Substitutions in a nanobody modelled against Oceanicoccus LptA

A β-sheet surface that mixes charged and nonpolar side chains poses an awkward chemical problem: a binder must cover the greasy patches without stripping water from charges that it cannot pair. The site examined here, on the lipopolysaccharide export system protein LptA from Oceanicoccus, was a surface of this kind. All structures and binding outcomes below were computed predictions, not experimental measurements.

Target sequence: MRHRLSYTLATLVLALLHQTSMALPEDSKLPINIQSDRASQKTNTDGEITEYFGNVLMTQGSLKISGDHIVVRSKNRKVISIVALGKPAHFEQQSDPAKAPIKADANKLDYRLKQDTVILSDNASIEQNGTTVTGQKIEYNIASEQVKAQGGKDESSRVQMVLIPETSSDTEASPTTENNNSKQP

Starting nanobody (VHH): QVQLQESGGGLVQPGGSLRLSCAASGSISYILNSGWYRQTPGNQRELVATITSDGRTDYADSLKGRFTISRENAENTVYLQMNSLKPEDTAIYYCKYFILGPSDPSGDYWGQGTQVTVSS

Here is the predicted structure of the unmutated complex.
């Protein structure tokens, strides 16, 4: 009897460890937490619009969004979309702890939850492990990890990619001489 | 569907003033952000001014003090007051609204543009 209870407890603990090491819930299924200086809500026939102002931080699992102004649209107690405005607004996610986090900046972030897609507009950039893409608009799909970038005619709005050689990927961007001086806009 | 109606452009002498307006109509749930952009031939549209749902404004640095953005919520209308106009202000001026739709995702809507010409 005591042996069977001990095996049952060990099996339960092993199952819990197994689940935590193999698969984690998607961020999109976890609670959304929002902190701000000020908030207001408007309810209409189309649902609720909740606006958050001032030093806004939104988290959902590993997903972090920050900005000056975040707007959440919800209907039937489900969040439909999240828009973040800032100079810049910031997006960060690390769904795989073995990989460097995805970090993105833009003056407007439009997270469309049903499409699992973040649209970055106006001075957009996205970075992982030192590799950076910049442009006027970047579309990032969270589930597929697909990145699409668009630029404009202006030199400052063209798509630019900086690739970090694999041998330096585990540390900060190379401290070697010329690359640090390339932090110009 | 959302429609934008721009007005107030035209020909003006240097030092003069114009007031642009842009009214949004149609199925509008919530206007989150609105603004004015301008475009000269051979160049991309550039930001002139924006205004948020809570009244915060932002301007291109070179235009501060001469241009003022404002809005009237009851009519879903945004205005651009342009003072001390210079020949280099000659451009097509576009309004833009960022709107949270009723059933659709949020989206950007652009006006057709209004010409402003400052004769030298």
């Amino acid at each position: 009897m005591r042996h069977r209870l001990s095996y049952t407890l060990a099996t339960l603990v092993l199952a819990l460890l197994h689940q935590t090491s193999m698969a984690l819930p998607e961020d999109s299924k976890l609670p959304i937490n929002i902190q701000s200086d000020r908030a207001s809500q408007k309810t209409n026939t189309d649902g609720e619009i909740t606006e958050y102002f001032g030093n806004v931080l939104m988290t959902q699992g590993s997903l972090k969004i920050s900005g000056d102004h975040i707007v959440v649209r919800s209907k039937n107690r489900k969040v439909i979309s999240i828009v973040a405005l800032g100079k810049p607004a910031h997006f960060e996610q690390q769904s795989d702890p073995a990989k460097a986090p995805i970090k993105a900046d833009a003056n407007k972030l439009d997270y469309r939850l049903k499409q699992d897609t973040v649209i970055l507009s106006d001075n957009a950039s996205i970075e992982q492990n030192g590799t950076t893409v910049t442009g006027q608009k970047i579309e990032y799909n969270i589930a597929s990890e697909q990145v699409k970038a668009q630029g404009g005619k202006d030199e400052s709005s063209r798509v630019q990619m900086v690739l970090i050689p694999e041998t330096s990927s585990d540390t900060e961007a190379s401290p070697t001489t010329e690359n640090n001086n390339s932090k110009q806009p | 569907q959302v429609q934008l109606q721009e007005s107030g452009g035209g020909l003006v002498q240097p030092g003069g003033s114009l007031r642009l307006s842009c009214a949004a109509s149609g199925s509008i749930s919530y206007i989150l952000n609105s603004g004015w952009y301008r475009q000269t031939p051979g160049n991309q549209r550039e930001l002139v001014a924006t205004i948020t749902s809570d009244g915060r404004t932002d301007y291109a640095d070179s235009l501060k003090g001469r241009f003022t953005i404002s809005r009237e919520n009851a009519e879903n209308t945004v205005y651009l007051q342009m003072n001390s106009l210079k020949p280099e202000d000659t451009a097509i001026y576009y309004c833009k609204y960022f709107i949270l739709g009723p059933s659709d995702p949020s989206g950007d809507y652009w006006g057709q543009g209004t010409q402003v010409t400052v004769s030298s």

Residues were numbered sequentially along each chain, not by an antibody convention. The starting nanobody, which could not be placed reliably on the target, served as the first working design. Each mutant was made from the working design and compared with it.

1. D54M, in CDR2, ranked worse. The substitution exchanged a carboxylate for a flexible, nonpolar side chain. Neither version had a dependable binding pose, so no contact could be blamed. D54 was retained.

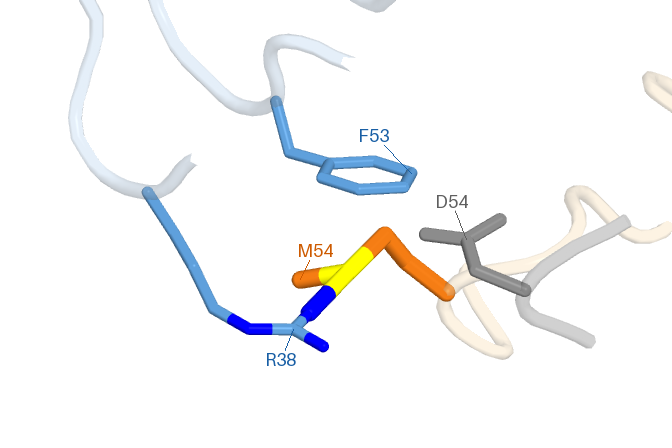
D54M near target R38 and F53, with the old side chain in gray, the new one in orange and target residues in blue. Only one of the repeated predictions is pictured each time, with dashes for its possible hydrogen bonds; a bond that most other predictions lack is treated as absent in the text.

2. D104Q, in CDR3, reduced predicted binding. Glutamine kept the position polar but lengthened it and removed its charge. The pose was again uncertain before and after, leaving the result without a structural explanation, and D104 stayed.

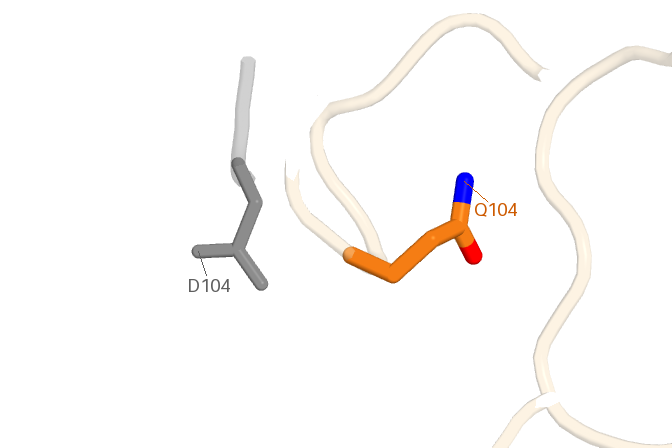
D104Q, with the old binder superimposed on the new pose and no target residue near enough to draw.

3. G107D, in CDR3, was predicted to be beneficial and entered the working design. The nanobody now adopted an interpretable pose, although D107 itself made no consistent contact with the target. The effect may have been indirect, since replacing glycine narrows the range of shapes open to a loop.

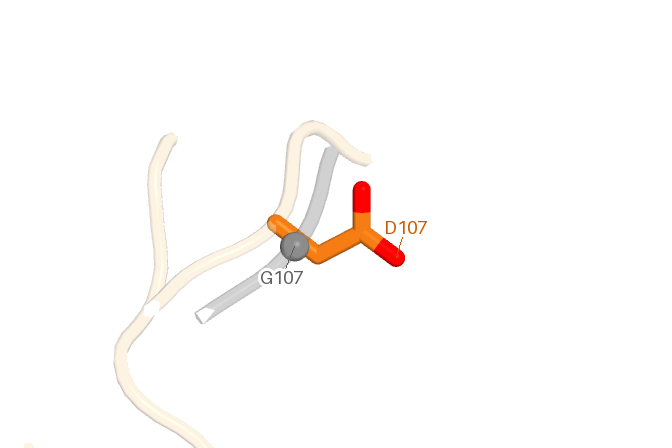
G107D, with no target residue close enough to be shown.

4. L100N, in CDR3, made the nanobody far less likely to bind, by the model. Leucine had rested against target I49, whereas the asparagine mutant had no reliable pose. A polar amide was probably a poor replacement beside this hydrocarbon side chain. L100 was kept.

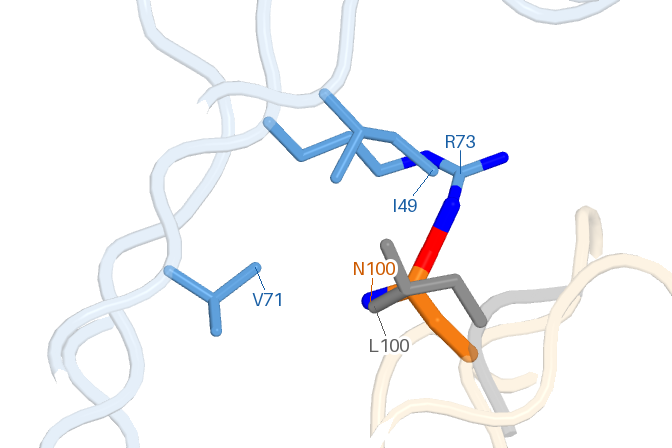
L100N with target I49, V71 and R73.

5. D54N, in CDR2, was predicted to be deleterious and was discarded. Aspartate had formed a salt bridge with target R38 while lying against target F53, and asparagine preserved only the F53 contact. In CDR3, D104 also lost a backbone hydrogen bond to target R73, and P105 lost contact with target S81. Because aspartate and asparagine are almost the same shape, the result suggested that the negative charge mattered, in keeping with the earlier D54M outcome.

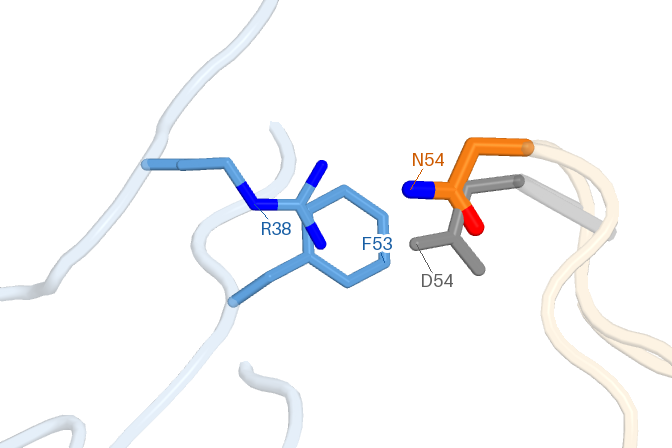
D54N with target R38 and F53.

6. S53L, in CDR2, ranked far worse. The serine had been hydrogen bonded to target E51, and with leucine the pose became uncertain. Leucine offered no hydroxyl and probably pressed nonpolar bulk toward the carboxylate. S53 remained.

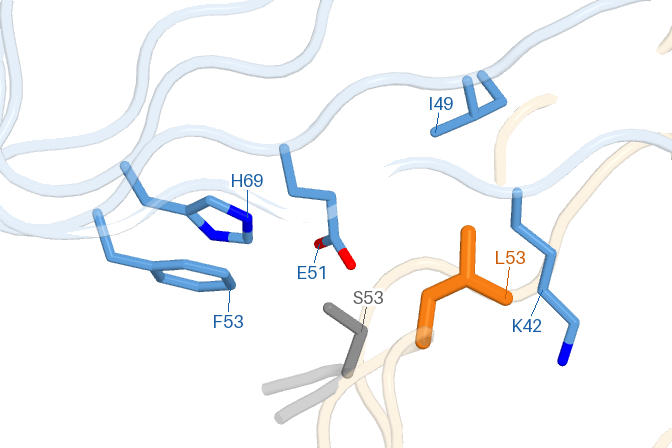
S53L with target K42, I49, E51, F53 and H69.

7. P105S, in CDR3, improved predicted binding and was carried forward. Proline had touched target S81 and R112; serine instead made a backbone hydrogen bond to target R73. Binder S103 gained a similar bond to that arginine, while D104 lost its own. Removing the proline ring plausibly let the loop arrange its backbone more favorably around target R73.

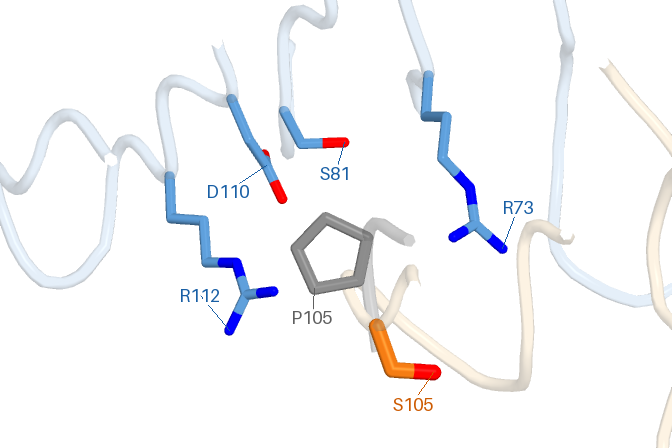
P105S with target R73, S81, D110 and R112.

8. R56F in CDR2, combined with S106Y in CDR3, ranked worse. F56 leaned on target R38, where R56 had placed a like charge. S106 had made a hydrogen bond to target D110 and a backbone bond to target R112. Y106 instead lay against target V71, R73 and V83, with a backbone bond to target K108. The pose moved, and although binder D104 gained a salt bridge with target R73, the backbone bonds from binder G101, S103 and S105 to that residue disappeared. The new packing apparently did not repay these losses, but the two substitutions could not be judged separately. Neither was adopted.

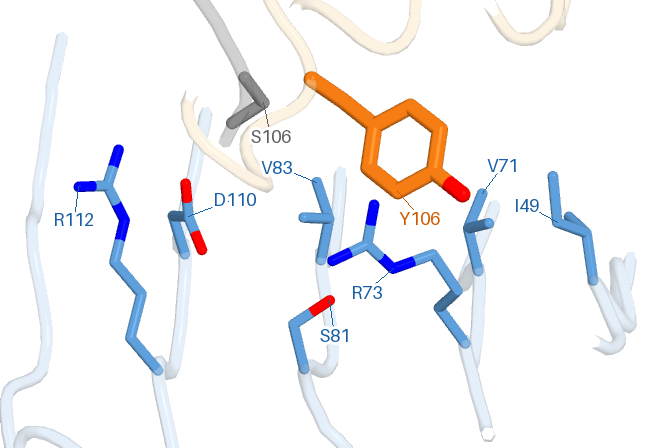
S106Y with target residues including V71, R73, V83, D110 and R112.

9. N33E, in CDR1, left predicted binding essentially unchanged. Asparagine had only grazed target L85, and glutamate found no regular partner. Binder K96 also came near the like-charged target K108. Position 33 appeared to contribute little in either form, and N33 was retained.

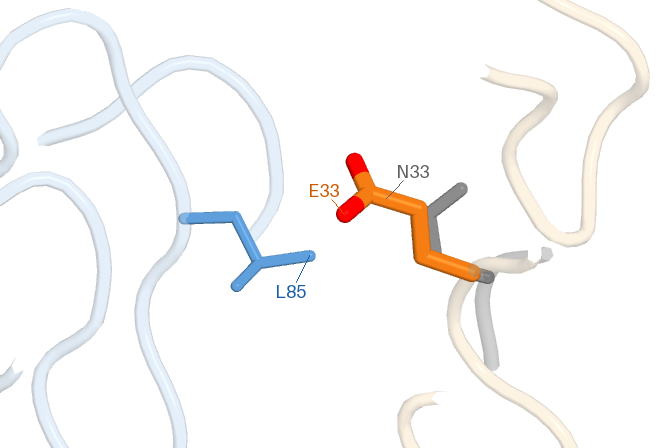
N33E with target L85.

10. T52Y in CDR2, together with S103G in CDR3, gave a mutant that was more likely to bind, by the model, and it became the working design. T52 had made no lasting contact, and Y52 just reached target H69. Position 103 kept its backbone hydrogen bond to target R73, which required no side chain, and binder D104 regained its backbone bond to the same arginine. Glycine may have eased the turn of the loop, but the benefit could not be assigned to either substitution alone.

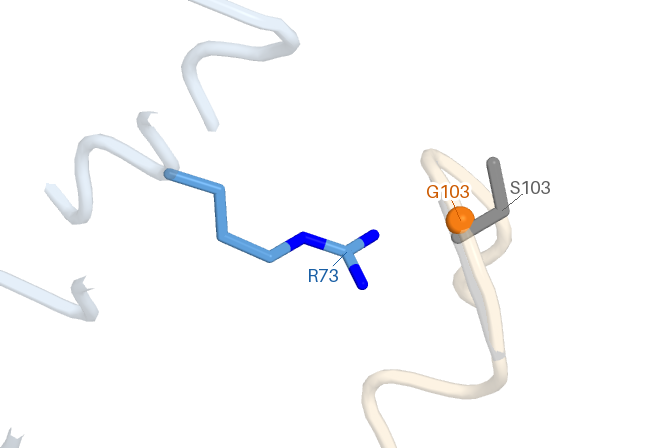
S103G with target R73.

11. R56Y, in CDR2, was predicted to be strongly deleterious and was rejected. It removed the positive charge near target R38, leaving a tyrosine that only brushed that residue. Binder Y52 settled against target H69 and binder D104 against target I80, but D104 lost its backbone bond to target R73. These changes did not readily explain so large a decline. Relieving an apparent repulsion was evidently no guarantee of a better prediction.

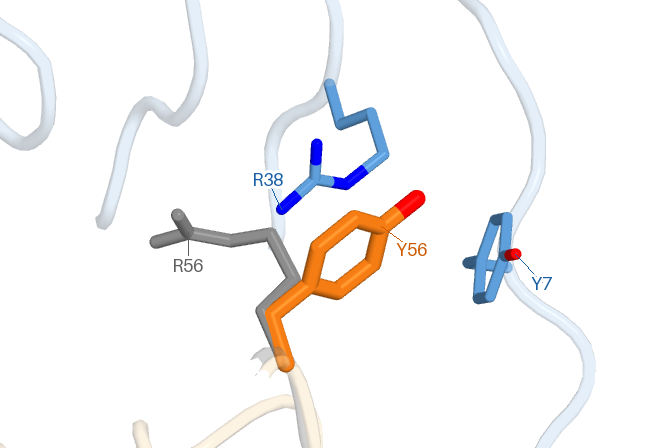
R56Y with target Y7 and R38, the old binder overlaid on the new pose.

12. Y30G in CDR1, paired with S106I in CDR3, reduced predicted binding, so neither was kept. Y30 had covered target K42, I49 and E51 and hydrogen bonded to E51; glycine preserved none of this. I106 traded the bonds to target D110 and R112 for nonpolar contact with target V71 and V83. In the altered pose, binder N33 bonded to target H69 and binder L47 met target K87. Framework Q44 switched from target D154 to target N123, and binder L100 left target R73. Either substitution could have been responsible, although both mutants with a larger side chain at 106 had now shifted the pose and ranked worse.

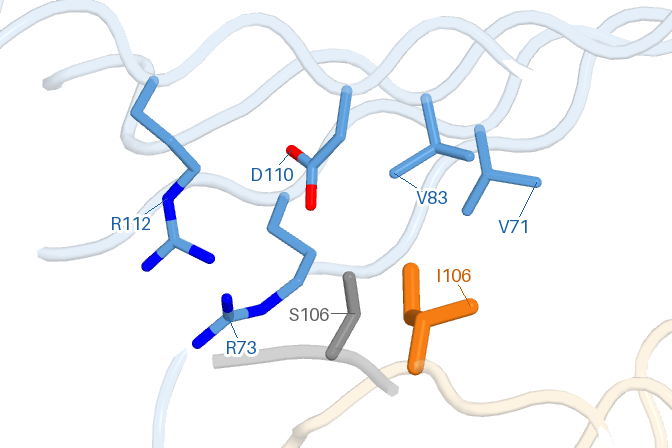
S106I with target V71, R73, V83, D110 and R112.

13. R56Y in CDR2 with L100W in CDR3 ranked far worse and was set aside. Y56 lay against target R38 in place of the like charge. L100 had contacted target R73, whereas W100 spread over target I49, V71, R73, S81 and V83. Binder L32 gained contact with target E51, and binder Y52 with target F53 and H69. However, binder Q44 lost target D154, and D104 lost its backbone bond to target R73. Since R56Y alone had been strongly unfavorable, this mutant showed only that tryptophan did not rescue it.

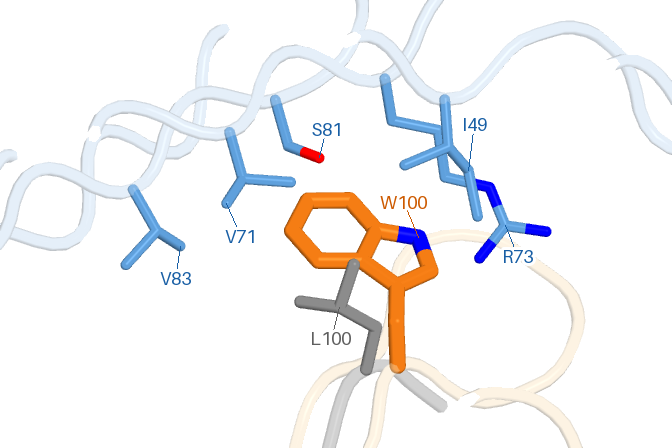
L100W, in the double mutant, with target I49, V71, R73, S81 and V83.

14. L100W alone sharply reduced predicted binding. Where leucine had met target R73, the indole also reached target I49, V71, V72, S81 and V83, and binder S29 gained contact with target D46 and a hydrogen bond to target R73. Against this, binder D104 and S105 lost their backbone bonds to target R73, and D104 lost a hydrogen bond to target Q115. The large ring probably displaced the neighboring loop. Taken with L100N, this suggested a need for a nonpolar side chain of moderate size, and leucine stayed.

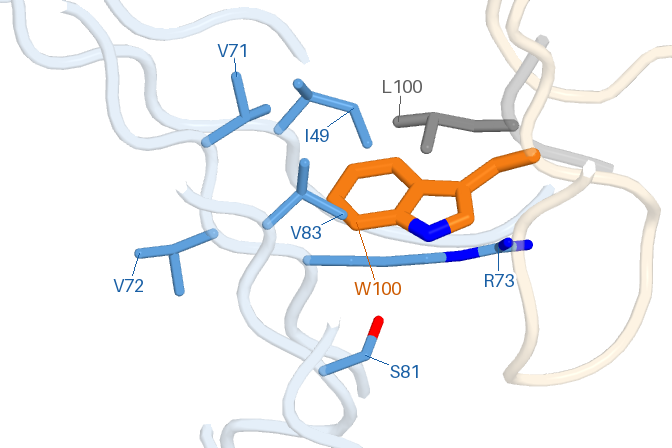
L100W with target I49, V71, V72, R73, S81 and V83.

15. G103D, in CDR3, was less likely to bind, by the model, and was not retained. Aspartate kept the backbone hydrogen bond to target R73 and added a salt bridge with target K75, but binder D104 lost its backbone bond to R73. That bond had also been absent just before S103G was introduced, so in the loop carrying S105, glycine at 103 may have permitted a turn that serine and aspartate disfavored.

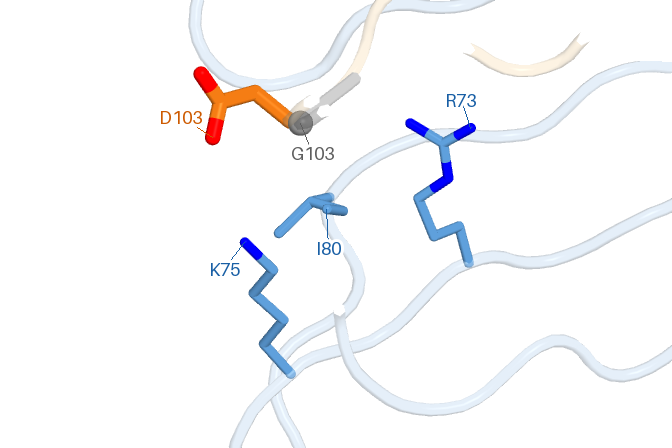
G103D with target R73, K75 and I80.

The best design overall was mutant 10, which carried T52Y, S103G, P105S and G107D. It ranked far better than the starting nanobody, and its predicted interface was of moderate confidence.

Final sequence: QVQLQESGGGLVQPGGSLRLSCAASGSISYILNSGWYRQTPGNQRELVATIYSDGRTDYADSLKGRFTISRENAENTVYLQMNSLKPEDTAIYYCKYFILGPGDSSDDYWGQGTQVTVSS

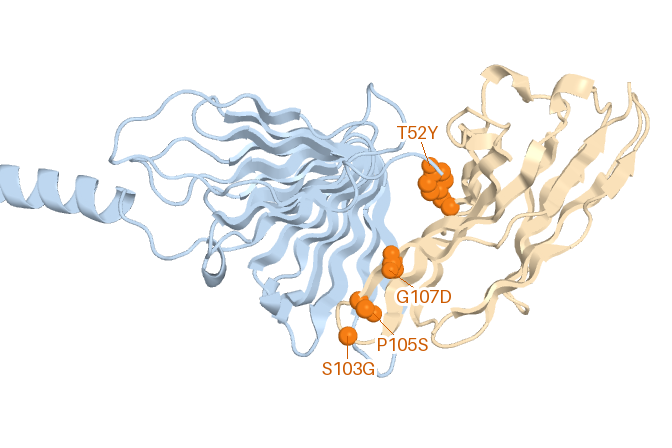
The whole final complex, with the target in pale blue, the binder in pale orange and side chains that differ from the start as orange spheres.

Above all, the predictions favored a CDR3 that presented its backbone to target R73, through binder G101, G103, D104 and S105. Small residues suited positions 103 and 105, medium-sized leucine suited 100, and aspartate was preferred to glycine at 107 despite having no steady partner. Binder D104 also engaged target R112 and Q115, while the small, polar S106 bonded to target D110 and R112.

Around this loop, the model favored an acid at binder position 54 for target R38 and a small hydroxyl side chain at 53 for target E51. Binder Y30 supplied a ring over target K42 and I49 and a further bond to target E51, though it was never changed alone. Other modelled contacts went untested: binder D58 and D108 paired with target K87 and K108, binder L32 and F98 covered target V71 and V83, respectively, and binder Q44 bonded to target D154.

The predictions argued against neutralizing binder D54, placing leucine at 53, making position 100 polar or very large, and exchanging R56 for an aromatic residue. Bulk at 106 also fared poorly, though it was tried only in double mutants. Added packing or a new salt bridge did not improve predicted binding in any mutant where it came at the cost of backbone hydrogen bonds to target R73.